# Side-chain replacements in a minibinder against a putative nickel-responsive regulator

The target is a putative nickel-responsive regulator from Puniceicoccales, possibly a single domain of the full protein. Its site combines helices, strands and loops, with hydrophobic side chains lying among acidic ones.

Target sequence: MKRMSEPIERISLSMPRSLVRQLDEMIERRGFESRSQAISTMIHQQVAEHAEDLGNEVTTGTINIVYEHGRNNLKKRLAEIEYENIAEVISSLHILLESQQTLEVILVQGPASKLRQIANELISCKGVRSGTLNIHSAVIPQLHAKN

Starting minibinder, 71 residues: SERERLIAFLRLMIARLREAIAKYEREIREREASPDADSPDSRRRIRAARQMLRLTRRRLRDIERELREVQ

Backbone model:
Amino acid sequence: MKRMSEPIERISLSMPRSLVRQLDEMIERRGFESRSQAISTMIHQQVAEHAEDLGNEVTTGTINIVYEHGRNNLKKRLAEIEYENIAEVISSLHILLESQQTLEVILVQGPASKLRQIANELISCKGVRSGTLNIHSAVIPQLHAKN
Amino acid sequence: SERERLIAFLRLMIARLREAIAKYEREIREREASPDADSPDSRRRIRAARQMLRLTRRRLRDIERELREVQ
């Protein structure tokens, strides 16, 4: 957060009451000093993510999805998406969870917009209960120096 | 056998990596031939595609070496 003043513009927002209560709870738990500070931080993060997408730099990230284990059509569809994007999909691991769910962690590398496209395709599959994409700013180093 | 399954998997990866390389090569050709090839957006996309080509070609070489070692 900058210490120097910048030109300030006042804005007014209308939101559902339940969302405002959730925001205020988050502000308190995370130690934000005000609604303005919290909202500014969130907006700055979203603007930065948007700028990364427009820059379309090759990045490394993880796609984390939780889905129902044992749905054969789902597993085939997920594999098809990953396979269609084999240049970007580096590796994955699967962890069995309670209630017949699987956590799949997929290591990806590619242009940021492509990684978001892949993540959105995976997350939108029926039977995927949740998912996230986390992007980092580095590419995967080679294990061998040359060859 | 387990060895035969590994060989089949490596060959499939090689084929798909070559296909991905061809797709990026086509993207670069099409963008460079476009009337807006010099635009900032087109230049960024060409640069990213070239970087993906370098990375994907290296992965292809690594997989090809693994196939030779298993055969």

All structures and binding effects here are computed, so experiments might show something different.

On binder helix 1, L12, R16 and L17 cover target Y83 and I86, while Y24 hydrogen-bonds to target E88. On helix 2, Q51 and M52 meet target V58, and R59 reaches the target backbone. Each step modifies the current lead, the best design so far, and is judged against it.

## Step 1: R61K and R65K

In the prediction, R61K with R65K seems to leave affinity intact. Neither helix 2 position holds a lasting contact with the target before or after, and both stay positive. The starting design remains the current lead.

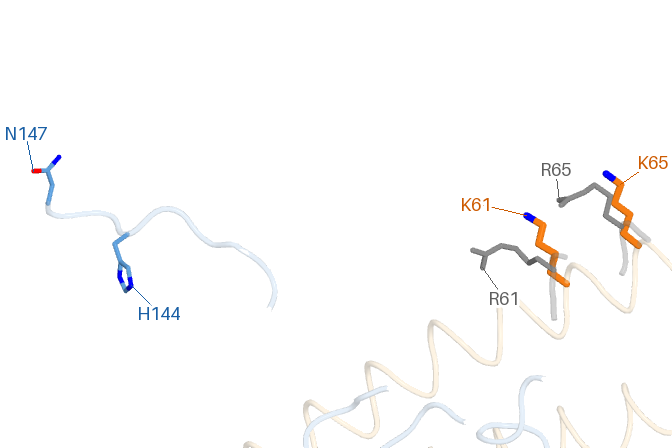
R61K and R65K with target H144 and N147, showing old side chains in gray, new ones in orange and target residues in blue. The close-ups each come from a single predicted structure, whose polar contacts are dashed; the text goes by what most predictions agree on, which may be fewer bonds.

## Step 2: L55I and R59M

Introduced into this binder, L55I and R59M are a large setback for predicted binding. On helix 2, L55 only grazes target V58 and Q109, but R59 hydrogen-bonds to the backbone of target I86 and A87 and rests against I90. Methionine cannot donate those bonds, a likely cause, although the variant has no reliable placement and L55I may contribute. Both are discarded.

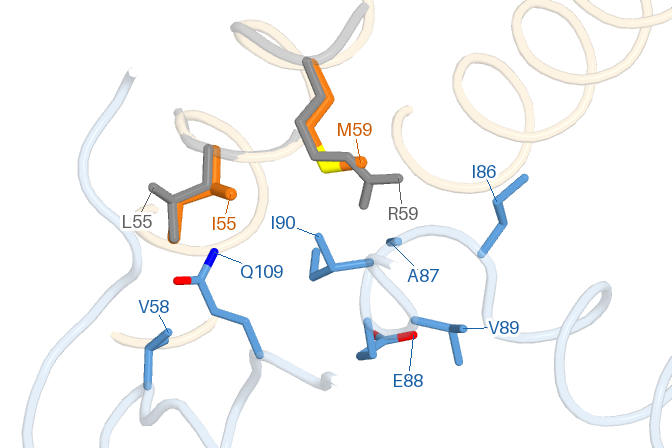
L55I and R59M overlaid on the earlier pose, with target V58, I86, A87 and I90.

## Step 3: M52W

Predicted affinity after M52W is greatly reduced. Binder M52 nestles among target V58, A87, E88, G110 and P111, whereas the tryptophan variant cannot be positioned with confidence. A rigid double ring is probably too bulky for a niche that accepts a flexible chain, and methionine stays.

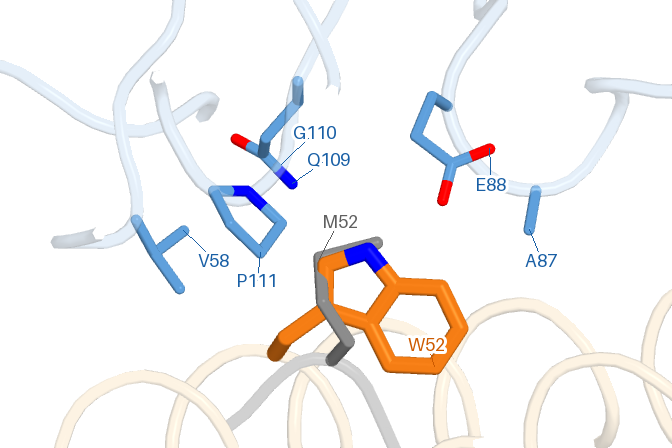
M52W with target V58, A87, E88, G110 and P111.

## Step 4: M13V

Against the current lead, the M13V variant roughly ties on predicted affinity. On helix 1, methionine brushes target I86 and valine sits more firmly against it. The closer contact brings no clear benefit, so the replacement is not adopted.

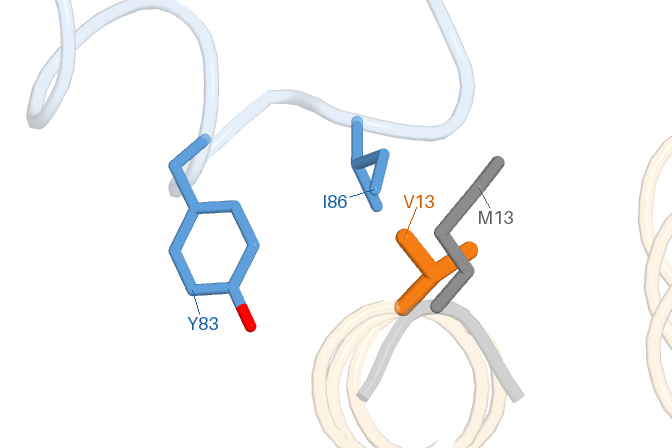
M13V with target Y83 and I86.

## Step 5: L17K and T56E

L17K with T56E seems to diminish modelled affinity severely. Binder L17 leans on target I86, and binder T56 lies at the edge of target A87. The variant's binding geometry is uncertain, but burying charges against these nonpolar groups is plausibly costly. Either replacement could be responsible, and neither is kept.

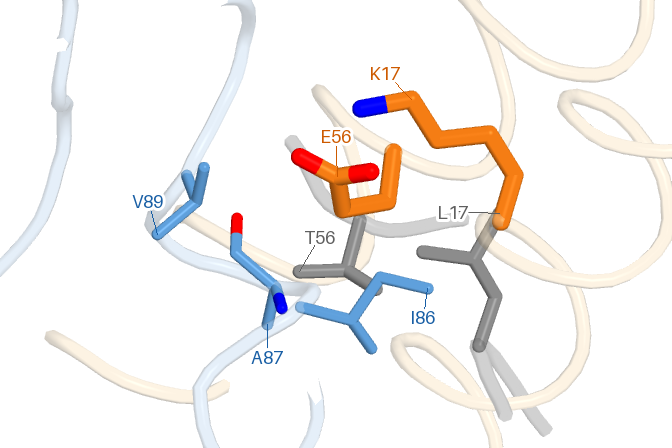
L17K and T56E with target I86, A87 and V89.

## Step 6: R16P and R61L

Introduced together, R16P and R61L are about neutral for predicted binding. Proline keeps arginine's packing against target Y83 and I86 but loses its hydrogen bond to Y83. A new bond from the binder's L12 backbone to that tyrosine may compensate, even though proline usually disturbs helices. Binder position 61 still has no stable contact, and the current lead stands.

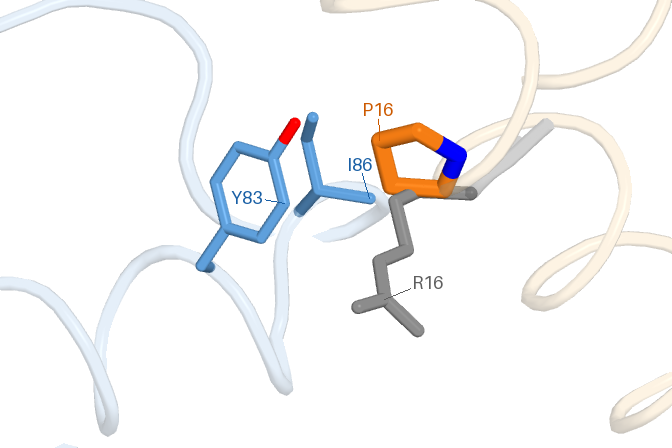
R16P with target Y83 and I86.

## Step 7: R44Y and M52F

Computed affinity after R44Y and M52F is sharply reduced. On helix 2, R44 merely skims target G55, while M52 fills the niche around target V58 and P111. No dependable complex emerges. The result echoes M52W and suggests that rings fit poorly there, though R44Y may share the blame. The pair is dropped.

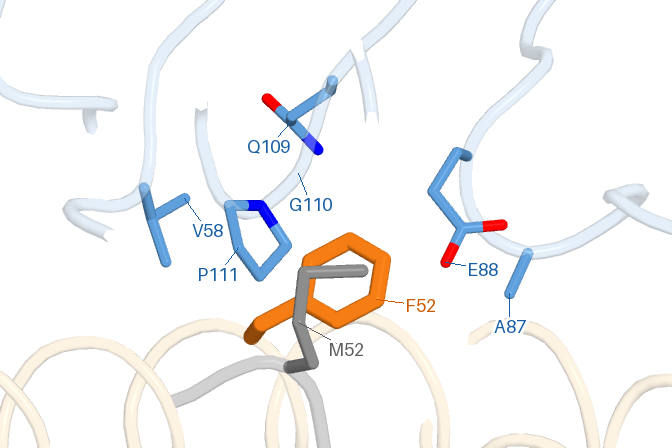
M52F with target V58, A87, E88, G110 and P111.

## Step 8: M52I

Against the current lead, the M52I variant loses on predicted affinity. Its placement is also doubtful, although isoleucine resembles methionine in size and hydrophobicity. Bulk alone therefore cannot explain the results at binder position 52: the niche appears to prefer a slender, unbranched chain. M52 is retained.

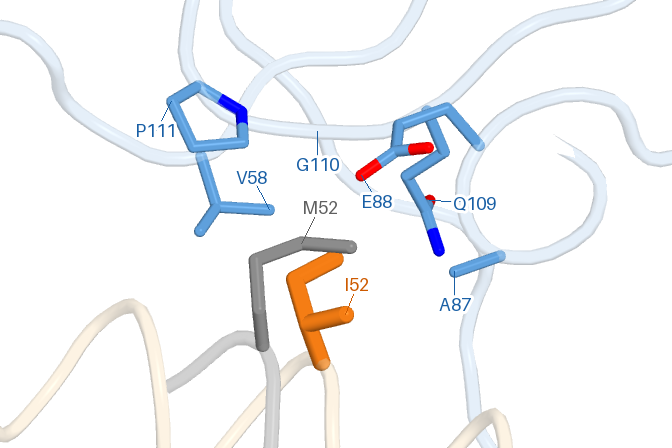
M52I with target V58, A87, E88, G110 and P111.

## Step 9: F9H and R16K

F9H with R16K seems to enhance predicted affinity. On helix 1, F9 has no persistent partner, whereas histidine lies against target Y83 and hydrogen-bonds to it. Binder K16 gives up arginine's bond to that tyrosine, still contacts target Y83 and I86, and adds a salt bridge to target E84.

Either new interaction could explain the gain, which comes despite binder E19 now approaching the like charge of target E84. This variant becomes the current lead.

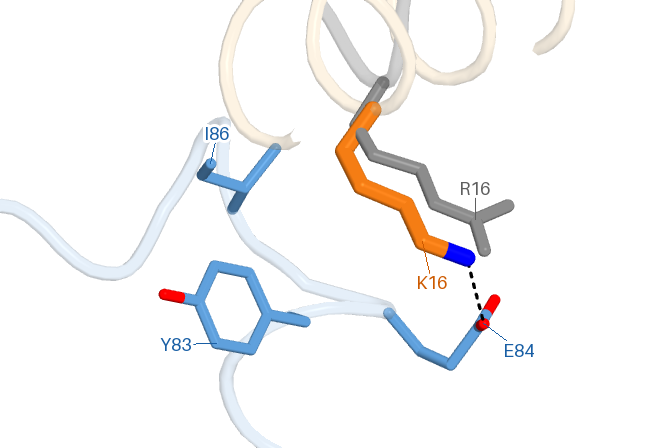
R16K with target Y83, E84 and I86.

## Step 10: L12F

Introduced into this binder, L12F is an improvement for predicted binding. Both side chains press against target Y83, but an aromatic ring probably offers the tyrosine a broader surface. Binder H9 loses its hydrogen bond to that residue, suggesting the bond is dispensable here. L12F is carried forward.

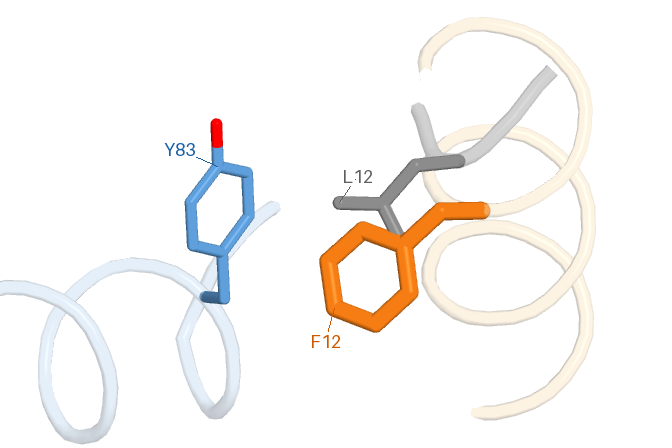
L12F with target Y83.

## Step 11: K16Y and R45M

Expected affinity after K16Y and R45M is reduced. Tyrosine preserves lysine's contacts with target Y83 and I86, while methionine on helix 2 loosens arginine's contact with target N56. That loosening, or the removal of two positive charges near an acidic surface, may account for the decline. Neither replacement is kept.

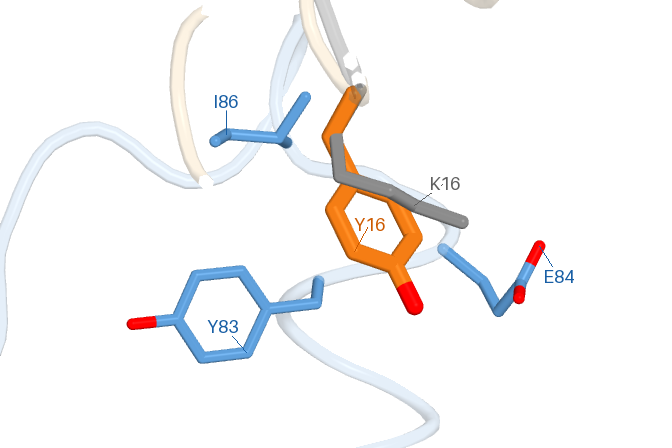
K16Y with target Y83, E84 and I86.

## Step 12: R59E

Against the current lead, the R59E variant loses heavily on predicted affinity. Binder R59 now hydrogen-bonds to the backbone of target I86, A87 and V89, and with glutamate there is no trustworthy bound arrangement. A carboxylate cannot donate to backbone carbonyls and probably repels them. This single replacement shows that the position matters in its own right, and arginine stays.

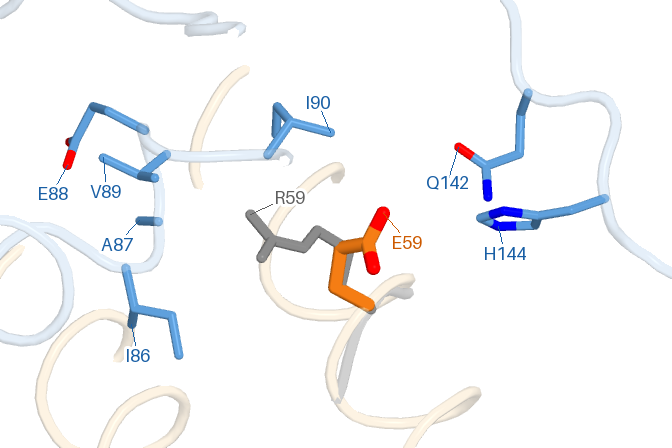
R59E overlaid on the earlier pose, with target I86, A87, V89 and I90.

## Step 13: D41Y and A48I

D41Y with A48I seems to diminish computed affinity. On helix 2, position 41 loses a faint contact with target L54, and position 48 goes from grazing target N56 and V58 to resting on P111.

Binder R47 gains a salt bridge to target E57 and binder Y24 meets target A87, but binder M52 loses target P111. Isoleucine may be crowding methionine out of part of its niche, though D41Y cannot be excluded. The current lead is unchanged.

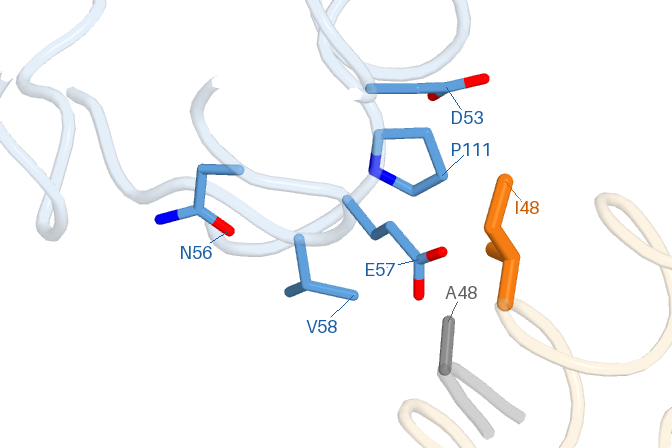
A48I with target N56, E57, V58 and P111.

## Step 14: M13V

Introduced into the current lead, M13V is again about neutral for predicted binding. Methionine and valine both lie against target I86 here, so either hydrophobic chain apparently serves. M13 stays.

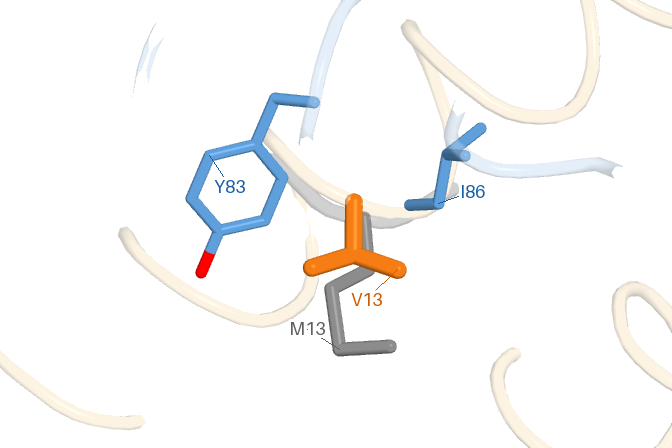
M13V beside target Y83 and I86.

## Step 15: L17F and Q51T

Predicted affinity after L17F and Q51T is improved. The partners are the same as before: target I86 for binder position 17, and target V58 for position 51. Binder T56 also settles against target A87. A larger ring on one helix and a shorter, methyl-bearing chain on the other may seat the binder more snugly, but their contributions cannot be separated. Both enter the current lead.

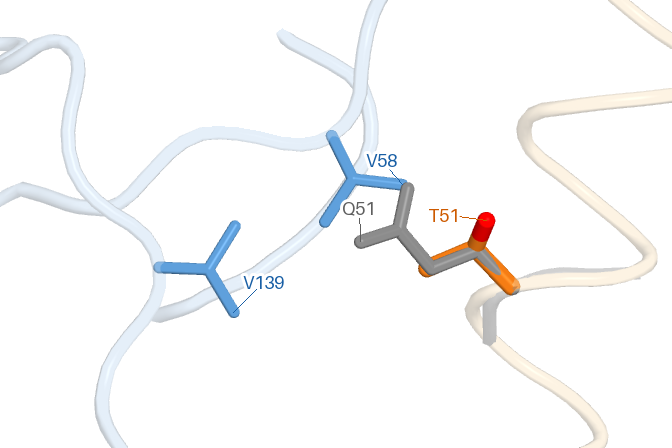
Q51T with target V58 and V139.

## Step 16: M13V and R44S

Against the current lead, the variant with M13V and R44S loses badly on modelled affinity. Beforehand, binder M13 contacts target I86 and binder R44 only brushes target L54 and G55. Afterwards the docking is uncertain, and these contacts do not explain so large a loss. R44's charge may matter, or valine may be less acceptable beside binder F17. Both replacements are rejected.

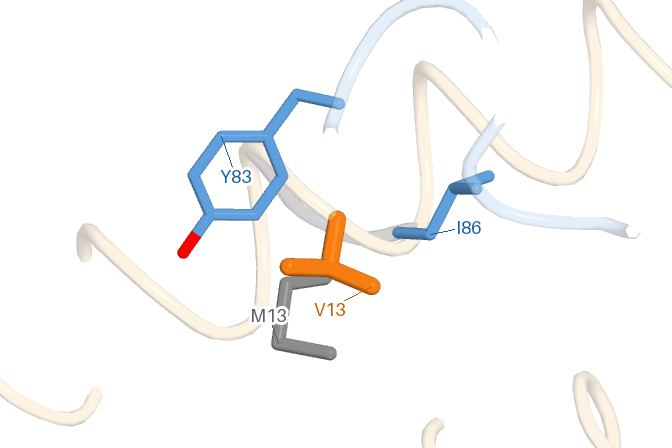
M13V overlaid on the earlier pose, with target Y83 and I86.

## Step 17: R59Q and R65L

R59Q with R65L seems to diminish predicted affinity greatly. The binder shifts, and arginine's backbone hydrogen bonds give way to a glancing contact between glutamine and target A87. Binder position 65 has no regular partner in either design, so the shorter, uncharged glutamine is the likelier cause. Neither is adopted.

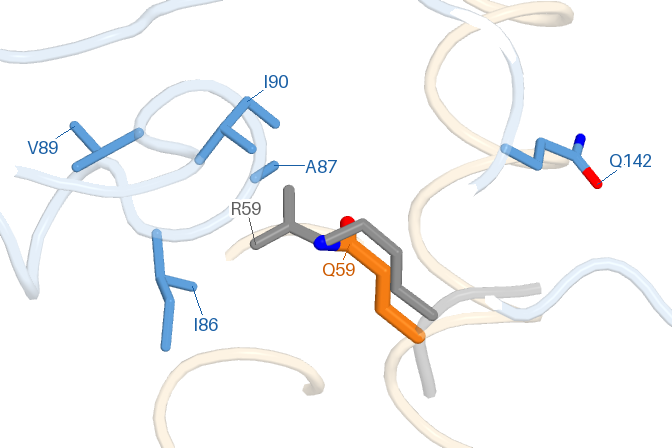
R59Q with target I86, A87, V89 and I90.

## The resulting design

The best design carries F9H, L12F, R16K, L17F and Q51T. Its predicted binding is far better than that of the starting design, and its interface is modelled with confidence.

Final sequence: SERERLIAHLRFMIAKFREAIAKYEREIREREASPDADSPDSRRRIRAARTMLRLTRRRLRDIERELREVQ

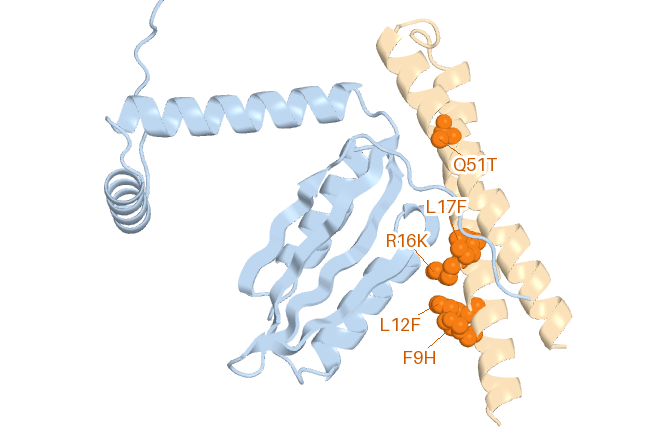
The final complex, with the target in pale blue, the binder in pale orange and side chains that differ from the start as orange spheres.

## What this target wants from a binder

The predictions favor two anchors on binder helix 2: flexible methionine at 52, between target V58, A87 and P111, and arginine at 59, bonding to the backbone of target I86, A87 and V89.

On helix 1, they favor hydrophobic cover for target Y83 and I86, most clearly phenylalanine at binder position 12. Binder H9 and K16 are favored as a pair, with the lysine reaching target E84, as are binder F17 and T51. Binder positions 61 and 65 appear tolerant.

The predictions argue against rings or branching at binder position 52 and against giving up arginine at 59. On the weaker evidence of paired replacements, they also discourage charges at binder positions 17 and 56, added bulk at 48, and loss of the arginines at 44 and 45.